Reshaping a minibinder for a Parafrankia protein

The target is an O-methyltransferase domain-containing protein from Parafrankia sp. EUN1f, possibly just one domain of it: MLAGVNTTEAVVAASMLNELFHPDAQTAVQWLKILRDTLPDRVLVVVDYYGVLGHSPEPPPRRALHDWIQAISSQGIPPPDLDAWESVYHEAGCELLHAVEDSQAGVFIHFIRLTAADRASTGLQ

The starting design is a 64-residue minibinder: MSIEEVLEMLAKFLKKSKDVVGAYIILDDNALRVDMRDGSTKLLVLRPDPEHKVFIITIFELEN

Computed backbone of the complex, before any changes:
């Protein structure tokens, strides 16, 4: 057992949200709301990637192939950039705190606060 | 993704932070040791939450 001086909890959603954009982003939004209600005010660490198929005129071939396979498997194509992902988080009532990106690989880590619904609506914390 | 794959990805991204001196996987404990530039150490311990298809990280703040 680790004898920590101080502890907190966070949640990691690794390579799973990208599958929740079928038939549209509402699937992801609803999942985020459920997680927020289950684990309010925790930091969610989203480890995922930006979609390219249908968003770029000449996407990198391996990323386009992955998106194509995911699309025909009814998993959708994830949003293409930070602003699009932030819109999903915002629709779920969550707050994007920070993003770390690897532009060449098209992957990211996003840090999200799962803002409790009652506190978000009142503005009081 | 497996716990090992998550730990590897977290370590890779944390190493890009200017506040991090190093990030070292402790696979036997499903953990990542993060040495901060201010001399402090954080220990991130992962466990699965299959109900929500996520991993829970417990972050221990250790003194140097």
């Amino acid at each position: 057992m680790l004898a920590g001086v101080n502890t907190t909890e966070a949640v990691v959603a690794a390579s799973m949200l990208n599958e929740l954009f079928h038939p549209d982003a509402q699937t992801a939004v609803q999942w985020l709301k459920i997680l927020r209600d289950t684990l309010p005010d925790r930091v969610l660490v989203v480890v995922d990637y930006y979609g390219v198929l249908g968003h770029s005129p000449e996407p990198p071939p391996r990323r386009a192939l992955h998106d194509w396979i995911q699309a025909i498997s009814s998993q959708g194509i994830p949003p293409p950039d930070l602003d699009a992902w932030e819109s999903v988080y915002h629709e779920a009532g969550c707050e994007l705190l920070h993003a770390v990106e690897d532009s060449q690989a098209g992957v990211f880590i996003h840090f999200i606060r799962l803002t409790a619904a009652d506190r978000a609506s009142t503005g009081l914390q | 993704m497996s716990i090992e794959e998550v730990l590897e990805m977290l370590a890779k991204f944390l190493k890009k932070s200017k506040d991090v001196v190093g990030a070292y996987i402790i696979l036997d404990d499903n953990a990542l040791r993060v040495d901060m530039r201010d001399g402090s150490t954080k220990l991130l311990v992962l466990r699965p939450d299959p109900e929500h298809k996520v991993f829970i990280i417990t972050i221990f703040e250790l003194e140097n």

At the site, the binder's fourth strand lies alongside a target strand, with backbone hydrogen bonds from binder F55, I57 and I59 to target V12, A10 and T8. Binder R47 forms a salt bridge with target E9. On the binder's first helix, M9 rests on target V47, and F13 on target V100 and I109. In a nearby binder loop, H52 meets L35 and T38 of a target helix.

All structures and binding effects here are predicted by computation, and none is measured in a laboratory. Each candidate is made from the working design, the best so far, and compared with it. Every replacement is in the binder.

1. What does F to L at position 13 do? Result: Predicted affinity is lower. The original ring extends from the first helix onto target V100 and I109, whereas the leucine candidate has no reliable pose. Leucine is also hydrophobic, so size or shape is the likely issue.

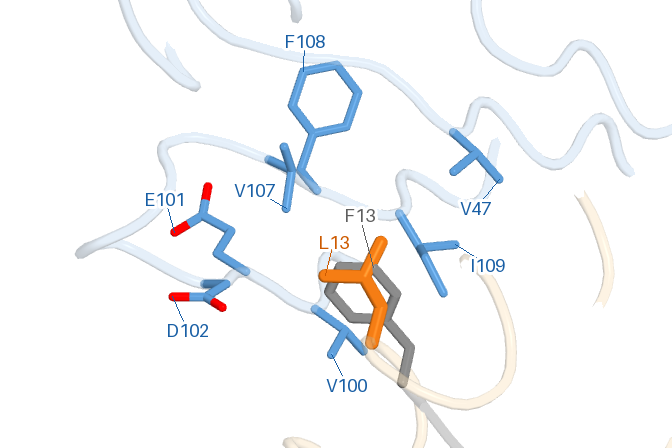
F to L at position 13 near target V100 and I109, with the old side chain gray, the new one orange and target residues blue. Dashes in these pictures mark polar contacts in a single prediction; only those that persist from model to model count as bonds in the text.

2. What happens with I to K at position 56? Result: The predicted effect is negative. Isoleucine on the pairing strand lies against target V11, and with lysine the binder finds no convincing placement. A flexible, charged side chain probably suits this spot less than a branched, strand-favoring one.

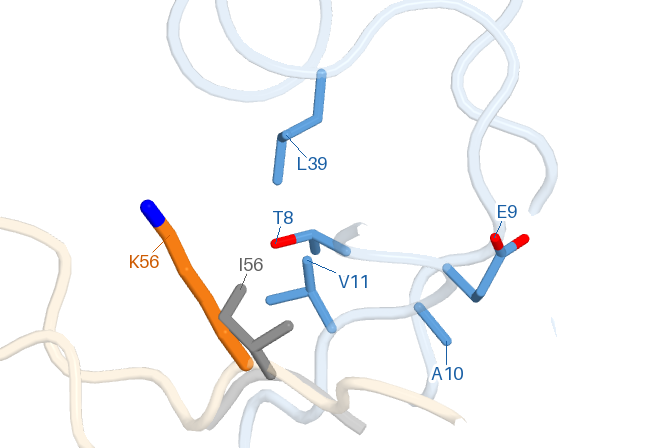
I to K at position 56, with target E9, A10 and V11.

3. Does E to D at position 61 make a difference? Result: Predicted affinity is about the same. Near the end of the pairing strand, glutamate only grazes target V5 and N6. The shorter aspartate settles against N6 and forms a backbone hydrogen bond with it, but binder F60 loses target L2. The gain and loss may cancel.

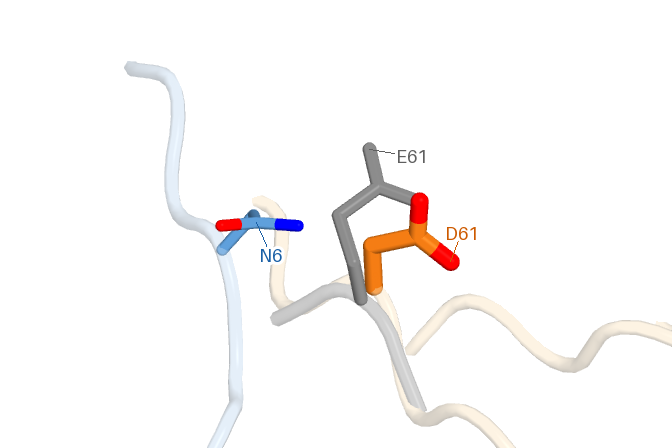
E to D at position 61 beside target N6, with the old binder overlaid on the new pose.

4. How does L to R at position 10 fare? Result: It lowers predicted affinity. This helix leucine has no lasting contact with the target, yet arginine leaves the pose uncertain. Lost contacts cannot explain that; leucine may instead support the binder's own fold.

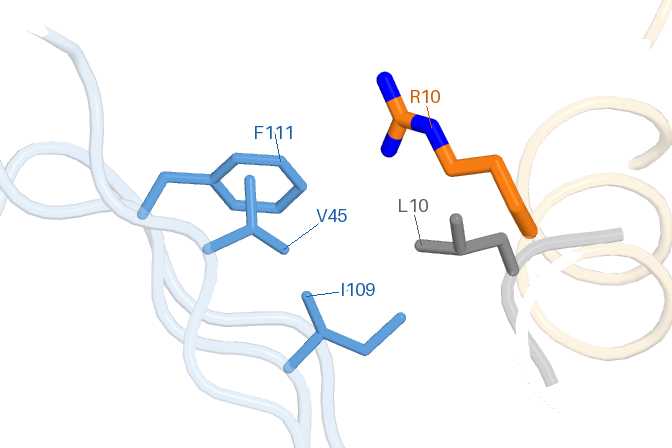
L to R at position 10, with target V45, I109 and F111.

5. What about K to Q at position 16 with L to Y at position 43? Result: The predicted effect is neutral. Neither position, on the first helix and third strand respectively, engages the target consistently before or after. Elsewhere, binder F60 and L62 reach target V5 and binder E63 hydrogen-bonds to target N6, without evident benefit.

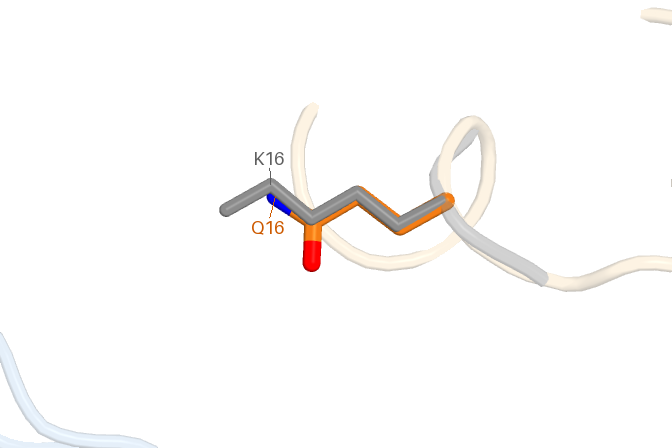
K to Q at position 16, with the old binder overlaid on the new pose and no target residue close enough to draw.

6. What follows from M to S at position 1, R to K at position 47 and H to R at position 52? Result: Predicted affinity hardly moves. Serine only brushes target A14 and S15, where methionine rested, and lysine does not maintain the salt bridge to target E9. Arginine at 52 keeps target T38 but gives up L35, and binder F60 loses target L2. These starting contacts appear to be dispensable.

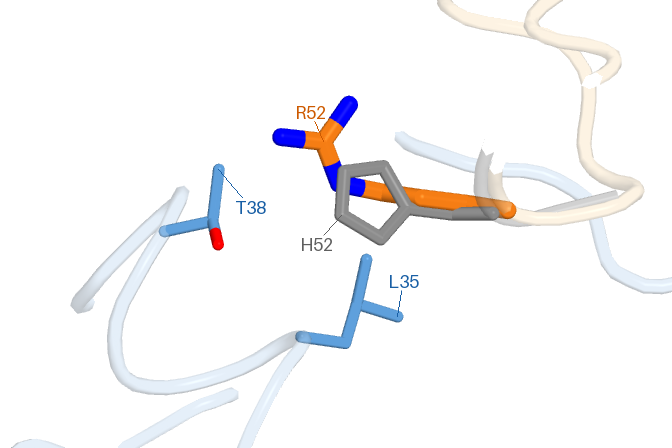
H to R at position 52, with target L35 and T38.

7. How do M to Y at position 1 and L to I at position 10 work together? Result: Their predicted effect is negative. No dependable pose emerges to compare with methionine's contacts at target A14 and S15. Tyrosine could be too bulky there, or isoleucine, a poorer helix former, could unsettle the binder. The candidate does not separate the two.

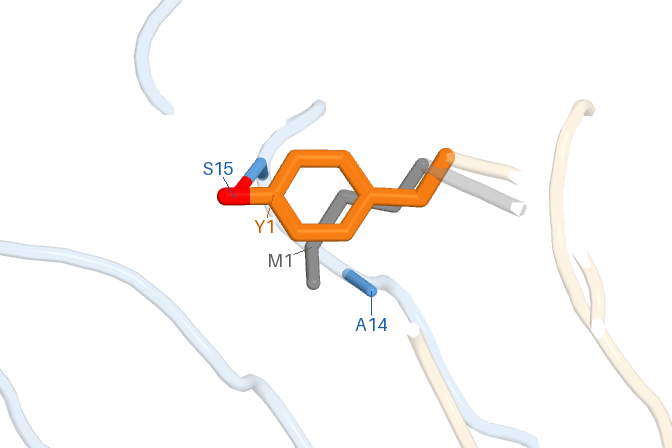
M to Y at position 1, with target A14 and S15.

8. What comes of F to Y at position 13 and I to V at both positions 56 and 57? Result: There is no clear change in predicted affinity. Tyrosine keeps target V100 and I109 and adds V107, consistent with an aromatic ring suiting this patch. Valine at 56 leaves target V11 and just skims E9 and A10. At 57 it preserves the backbone bond to target A10 and the contacts with A10 and V12. The starting design remains the working design.

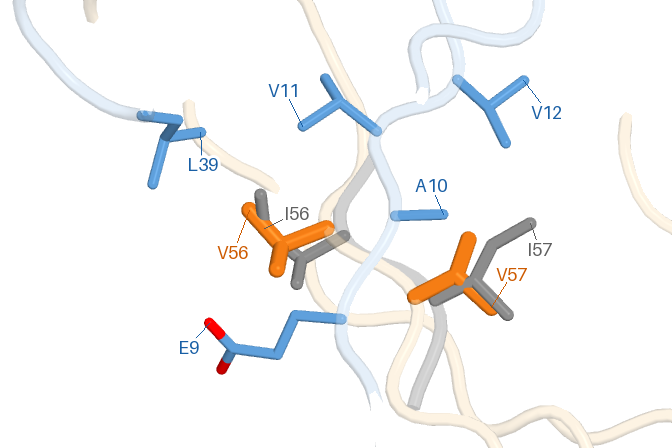
I to V at positions 56 and 57, with target E9, A10, V11 and V12.

9. What does H to F at position 52 bring? Result: Predicted affinity is higher. Histidine touches target L35 and T38, while phenylalanine also reaches W31 and I34. A nonpolar ring probably covers this largely hydrophobic helix face better than polar histidine or charged arginine. This single replacement is carried into the working design.

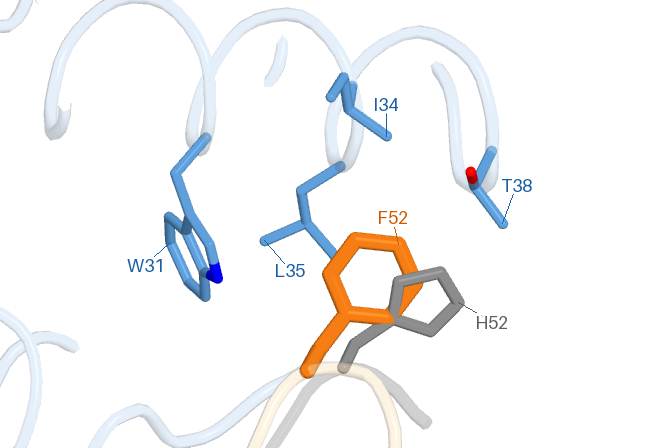
H to F at position 52, with target W31, I34, L35 and T38.

10. What is the effect of F to M at position 13 with F to H at position 55? Result: The predicted effect is negative. In the current pose, binder F13 lies on target F111; methionine instead spreads over V100, E101, V107, F108 and I109. Histidine keeps the backbone bond to target V12, and binder V6 gains target A14. The broader contacts do not explain the decline, though losing either phenylalanine might.

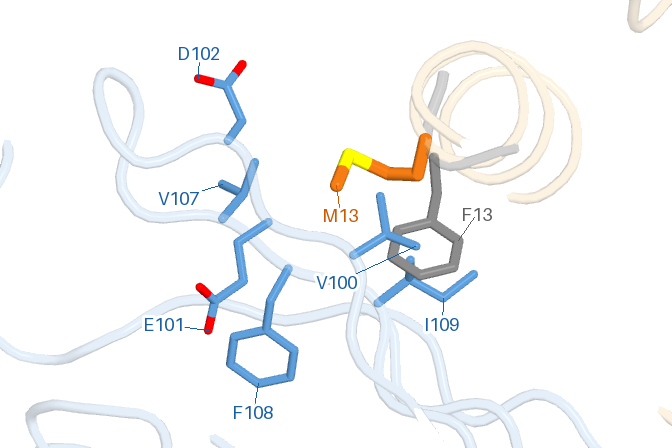
F to M at position 13 near target V100, V107 and I109, with the old binder overlaid on the new pose.

11. What if F to L at position 52 comes with F to M at position 55 and I to V at position 59? Result: This candidate has lower predicted affinity. Leucine makes only glancing contact with target M16, W31 and L35, in place of the ring's firm seat on the helix. Both strand replacements keep their backbone bonds, to target V12 and T8. Position 52 is the likeliest cause, though it is not isolated.

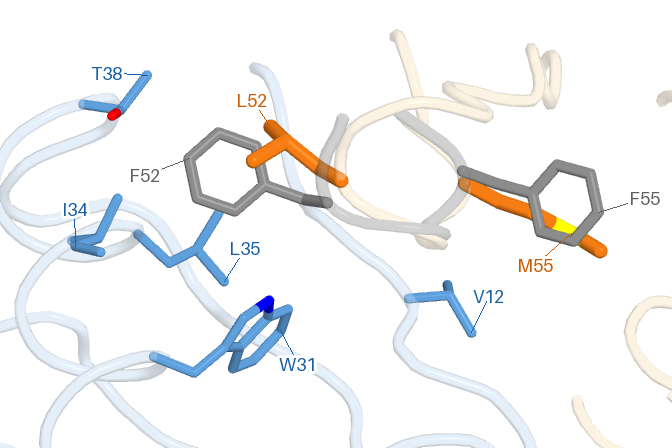
F to L at position 52 and F to M at position 55, with target V12, W31, I34, L35 and T38.

12. Do I to M at position 57 and E to P at position 63 matter? Result: The predicted effect is positive. Like isoleucine, methionine bonds to the backbone of target A10 and nestles against A10 and V12. Position 63, in the tail, stays free of regular target contact. The contacts leave the gain unexplained, although methionine may fit more snugly or proline may stiffen the tail. Both join the working design.

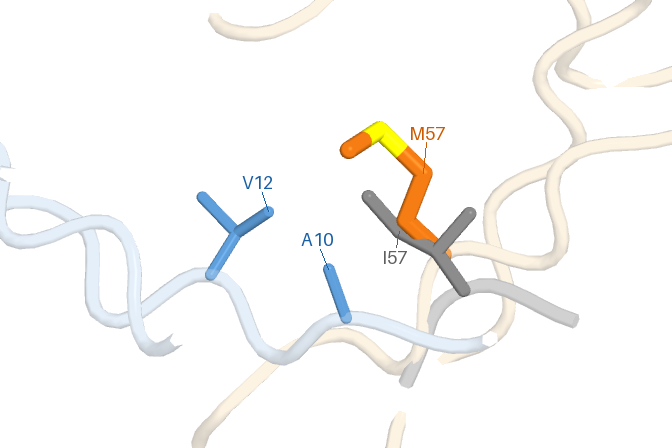
I to M at position 57, with target A10 and V12.

13. Where does L to F at position 46 with F to L at position 52 lead? Result: Predicted affinity ends up lower. On the third strand, the new ring turns a faint touch on target V12 into real packing. Binder M9 also gains target V107, and binder T58 gains target E9. But leucine at 52 holds only target L35, and the lost helix coverage plausibly outweighs those additions.

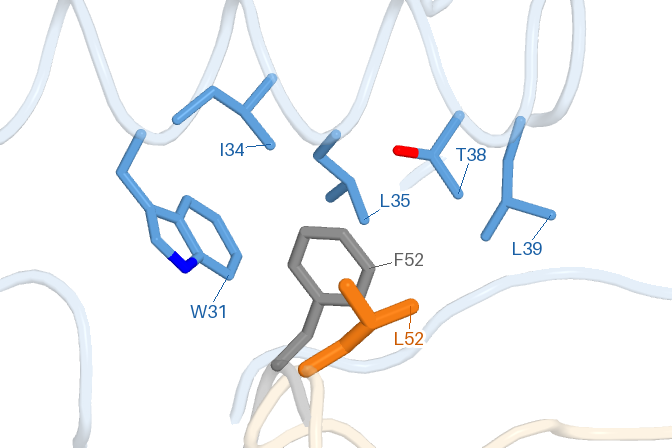
F to L at position 52, with target W31, I34, L35, T38 and L39.

14. How does the design respond to M to Q at position 1 and F to Y at position 55? Result: Predicted affinity is essentially unchanged. Glutamine trades packing on target A14 for a hydrogen bond to S15, which it still lies against. Tyrosine retains both an aromatic ring and the backbone bond to target V12. The working design stays as it is.

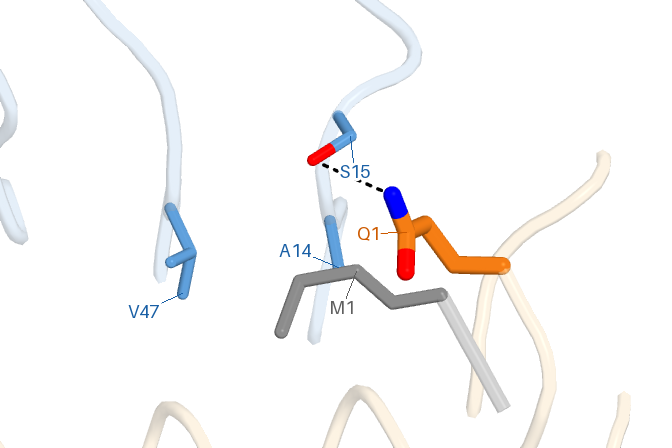
M to Q at position 1, with target A14, S15 and V47.

15. What do F to V at position 52 and I to P at position 59 produce? Result: The predicted effect is negative. Small valine scarcely reaches target W31. Proline, which has no backbone NH to donate, touches target T8 but loses the hydrogen bond. The pose shifts: binder V54, I56 and M57 lose packing on target V12, V11 and A10 respectively, while binder V6, M9 and I56 pick up target A14, V107 and V5. Either replacement could be responsible.

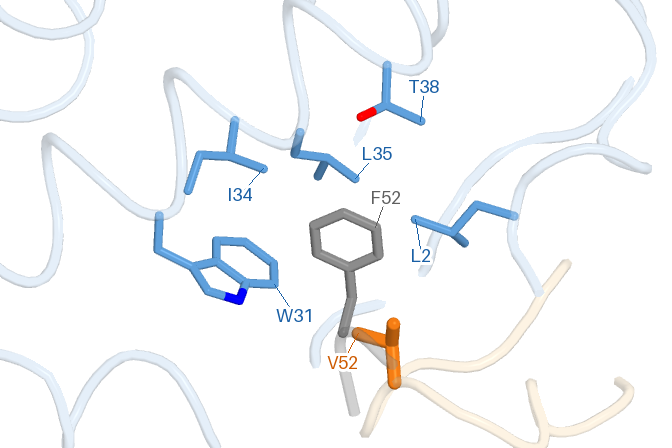
F to V at position 52, with target W31, I34, L35 and T38.

16. What about M to P at position 1, K to Y at position 12 and E to R at position 61? Result: Together they give higher predicted affinity. Proline keeps target A14 and S15. Where lysine had no stable partner, tyrosine lies against target D102 and hydrogen-bonds to it. Arginine retains the backbone bond to target N6 that glutamate makes in the working design, but not the packing. Binder V6 gains target A14 and binder F13 gains target V47 and V107, while binder T58 loses target T7. Tyrosine is an appealing explanation, but the credit cannot be divided. All three are carried forward.

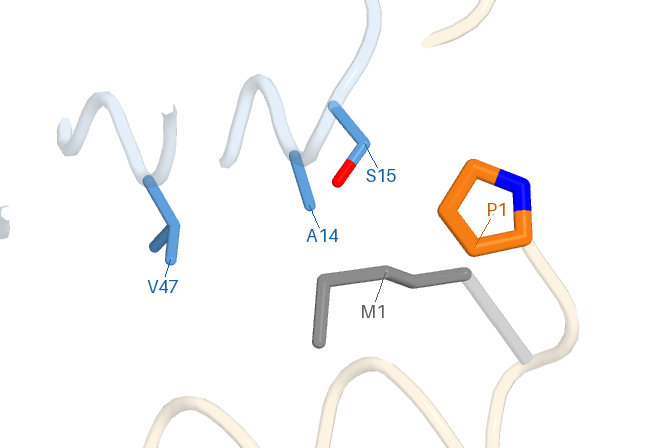
M to P at position 1, with target A14, S15 and V47.

17. How do F to L at position 52, F to T at position 55 and M to L at position 57 combine? Result: Predicted affinity is much lower. Leucine at 52 slips to target T38 and L39, abandoning W31, I34 and L35. Positions 55 and 57 keep their backbone bonds, and 57 its packing. However, binder V54 loses target V12 and A13, and the salt bridge to target E9 breaks, though binder T58 now touches E9. Removing both rings may loosen the loop and adjoining strand together.

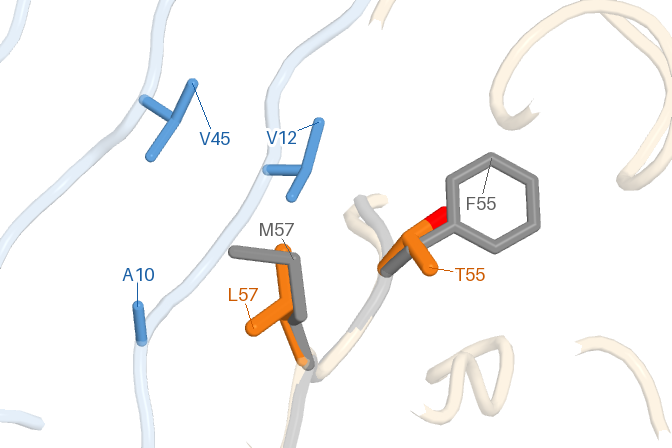
F to T at position 55 and M to L at position 57, with target A10, V12 and V45.

18. What happens with K to F at position 16, T to R at position 58 and F to E at position 60? Result: The predicted effect is negative. Phenylalanine at 16 rests on target V100, as lysine now does. Arginine lies against target E9, which threonine only grazed, without forming a salt bridge. Glutamate gives up the ring's contact with target T7, and binder R61 loses its backbone bond to target N6. This end of the strand pairing may be fraying, though no single replacement can be blamed.

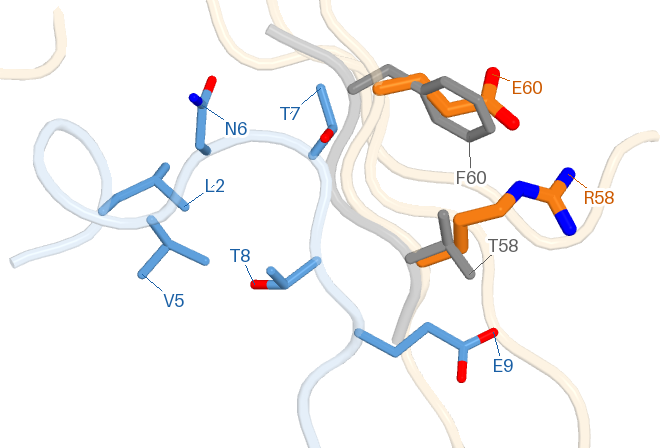
T to R at position 58 and F to E at position 60, with target N6, T7, T8 and E9.

The best design is candidate 16, which carries P1, Y12, F52, M57, R61 and P63. Its modelled interface is confident, and its predicted affinity is much higher than that of the starting design.

Its sequence is: PSIEEVLEMLAYFLKKSKDVVGAYIILDDNALRVDMRDGSTKLLVLRPDPEFKVFIMTIFRLPN

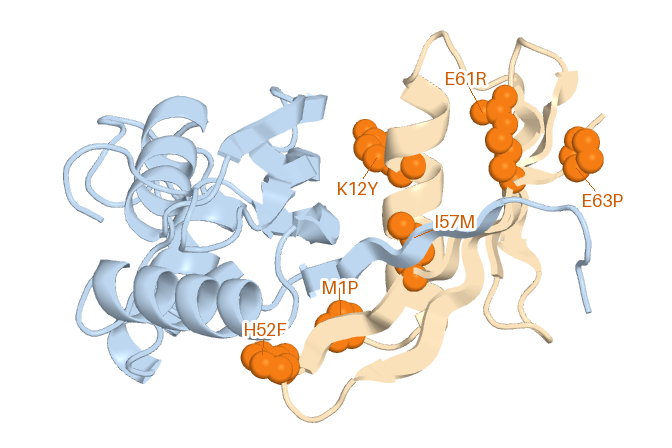
The final complex, with the target pale blue, the binder pale orange and the side chains that differ from the start as orange spheres.

For this target, the predictions favor a binder strand whose positions 55, 57, 59 and 61 pair with the backbone of target V12, A10, T8 and N6. Along it, they favor hydrophobic side chains such as V54, I56, M57 and F60, and a large aromatic ring at 55. Lysine at 56 is disfavored, and proline at 59 and glutamate at 60 are suspect.

The clearest side-chain preference is phenylalanine at binder position 52, covering target W31, I34, L35 and T38. Every candidate with leucine or valine there has lower predicted affinity, albeit alongside other replacements.

On the binder's helix, the predictions favor an aromatic ring at 13 against target V47, V100, V107 and I109, and keeping leucine at 10. Tyrosine at 12, bonded to target D102, belongs to a favorable combination but is untested alone. Position 1 appears to accept proline, serine or glutamine, and the salt bridge from binder R47 seems optional. Extra contacts elsewhere do not appear to compensate for losing the rings at 13 and 52.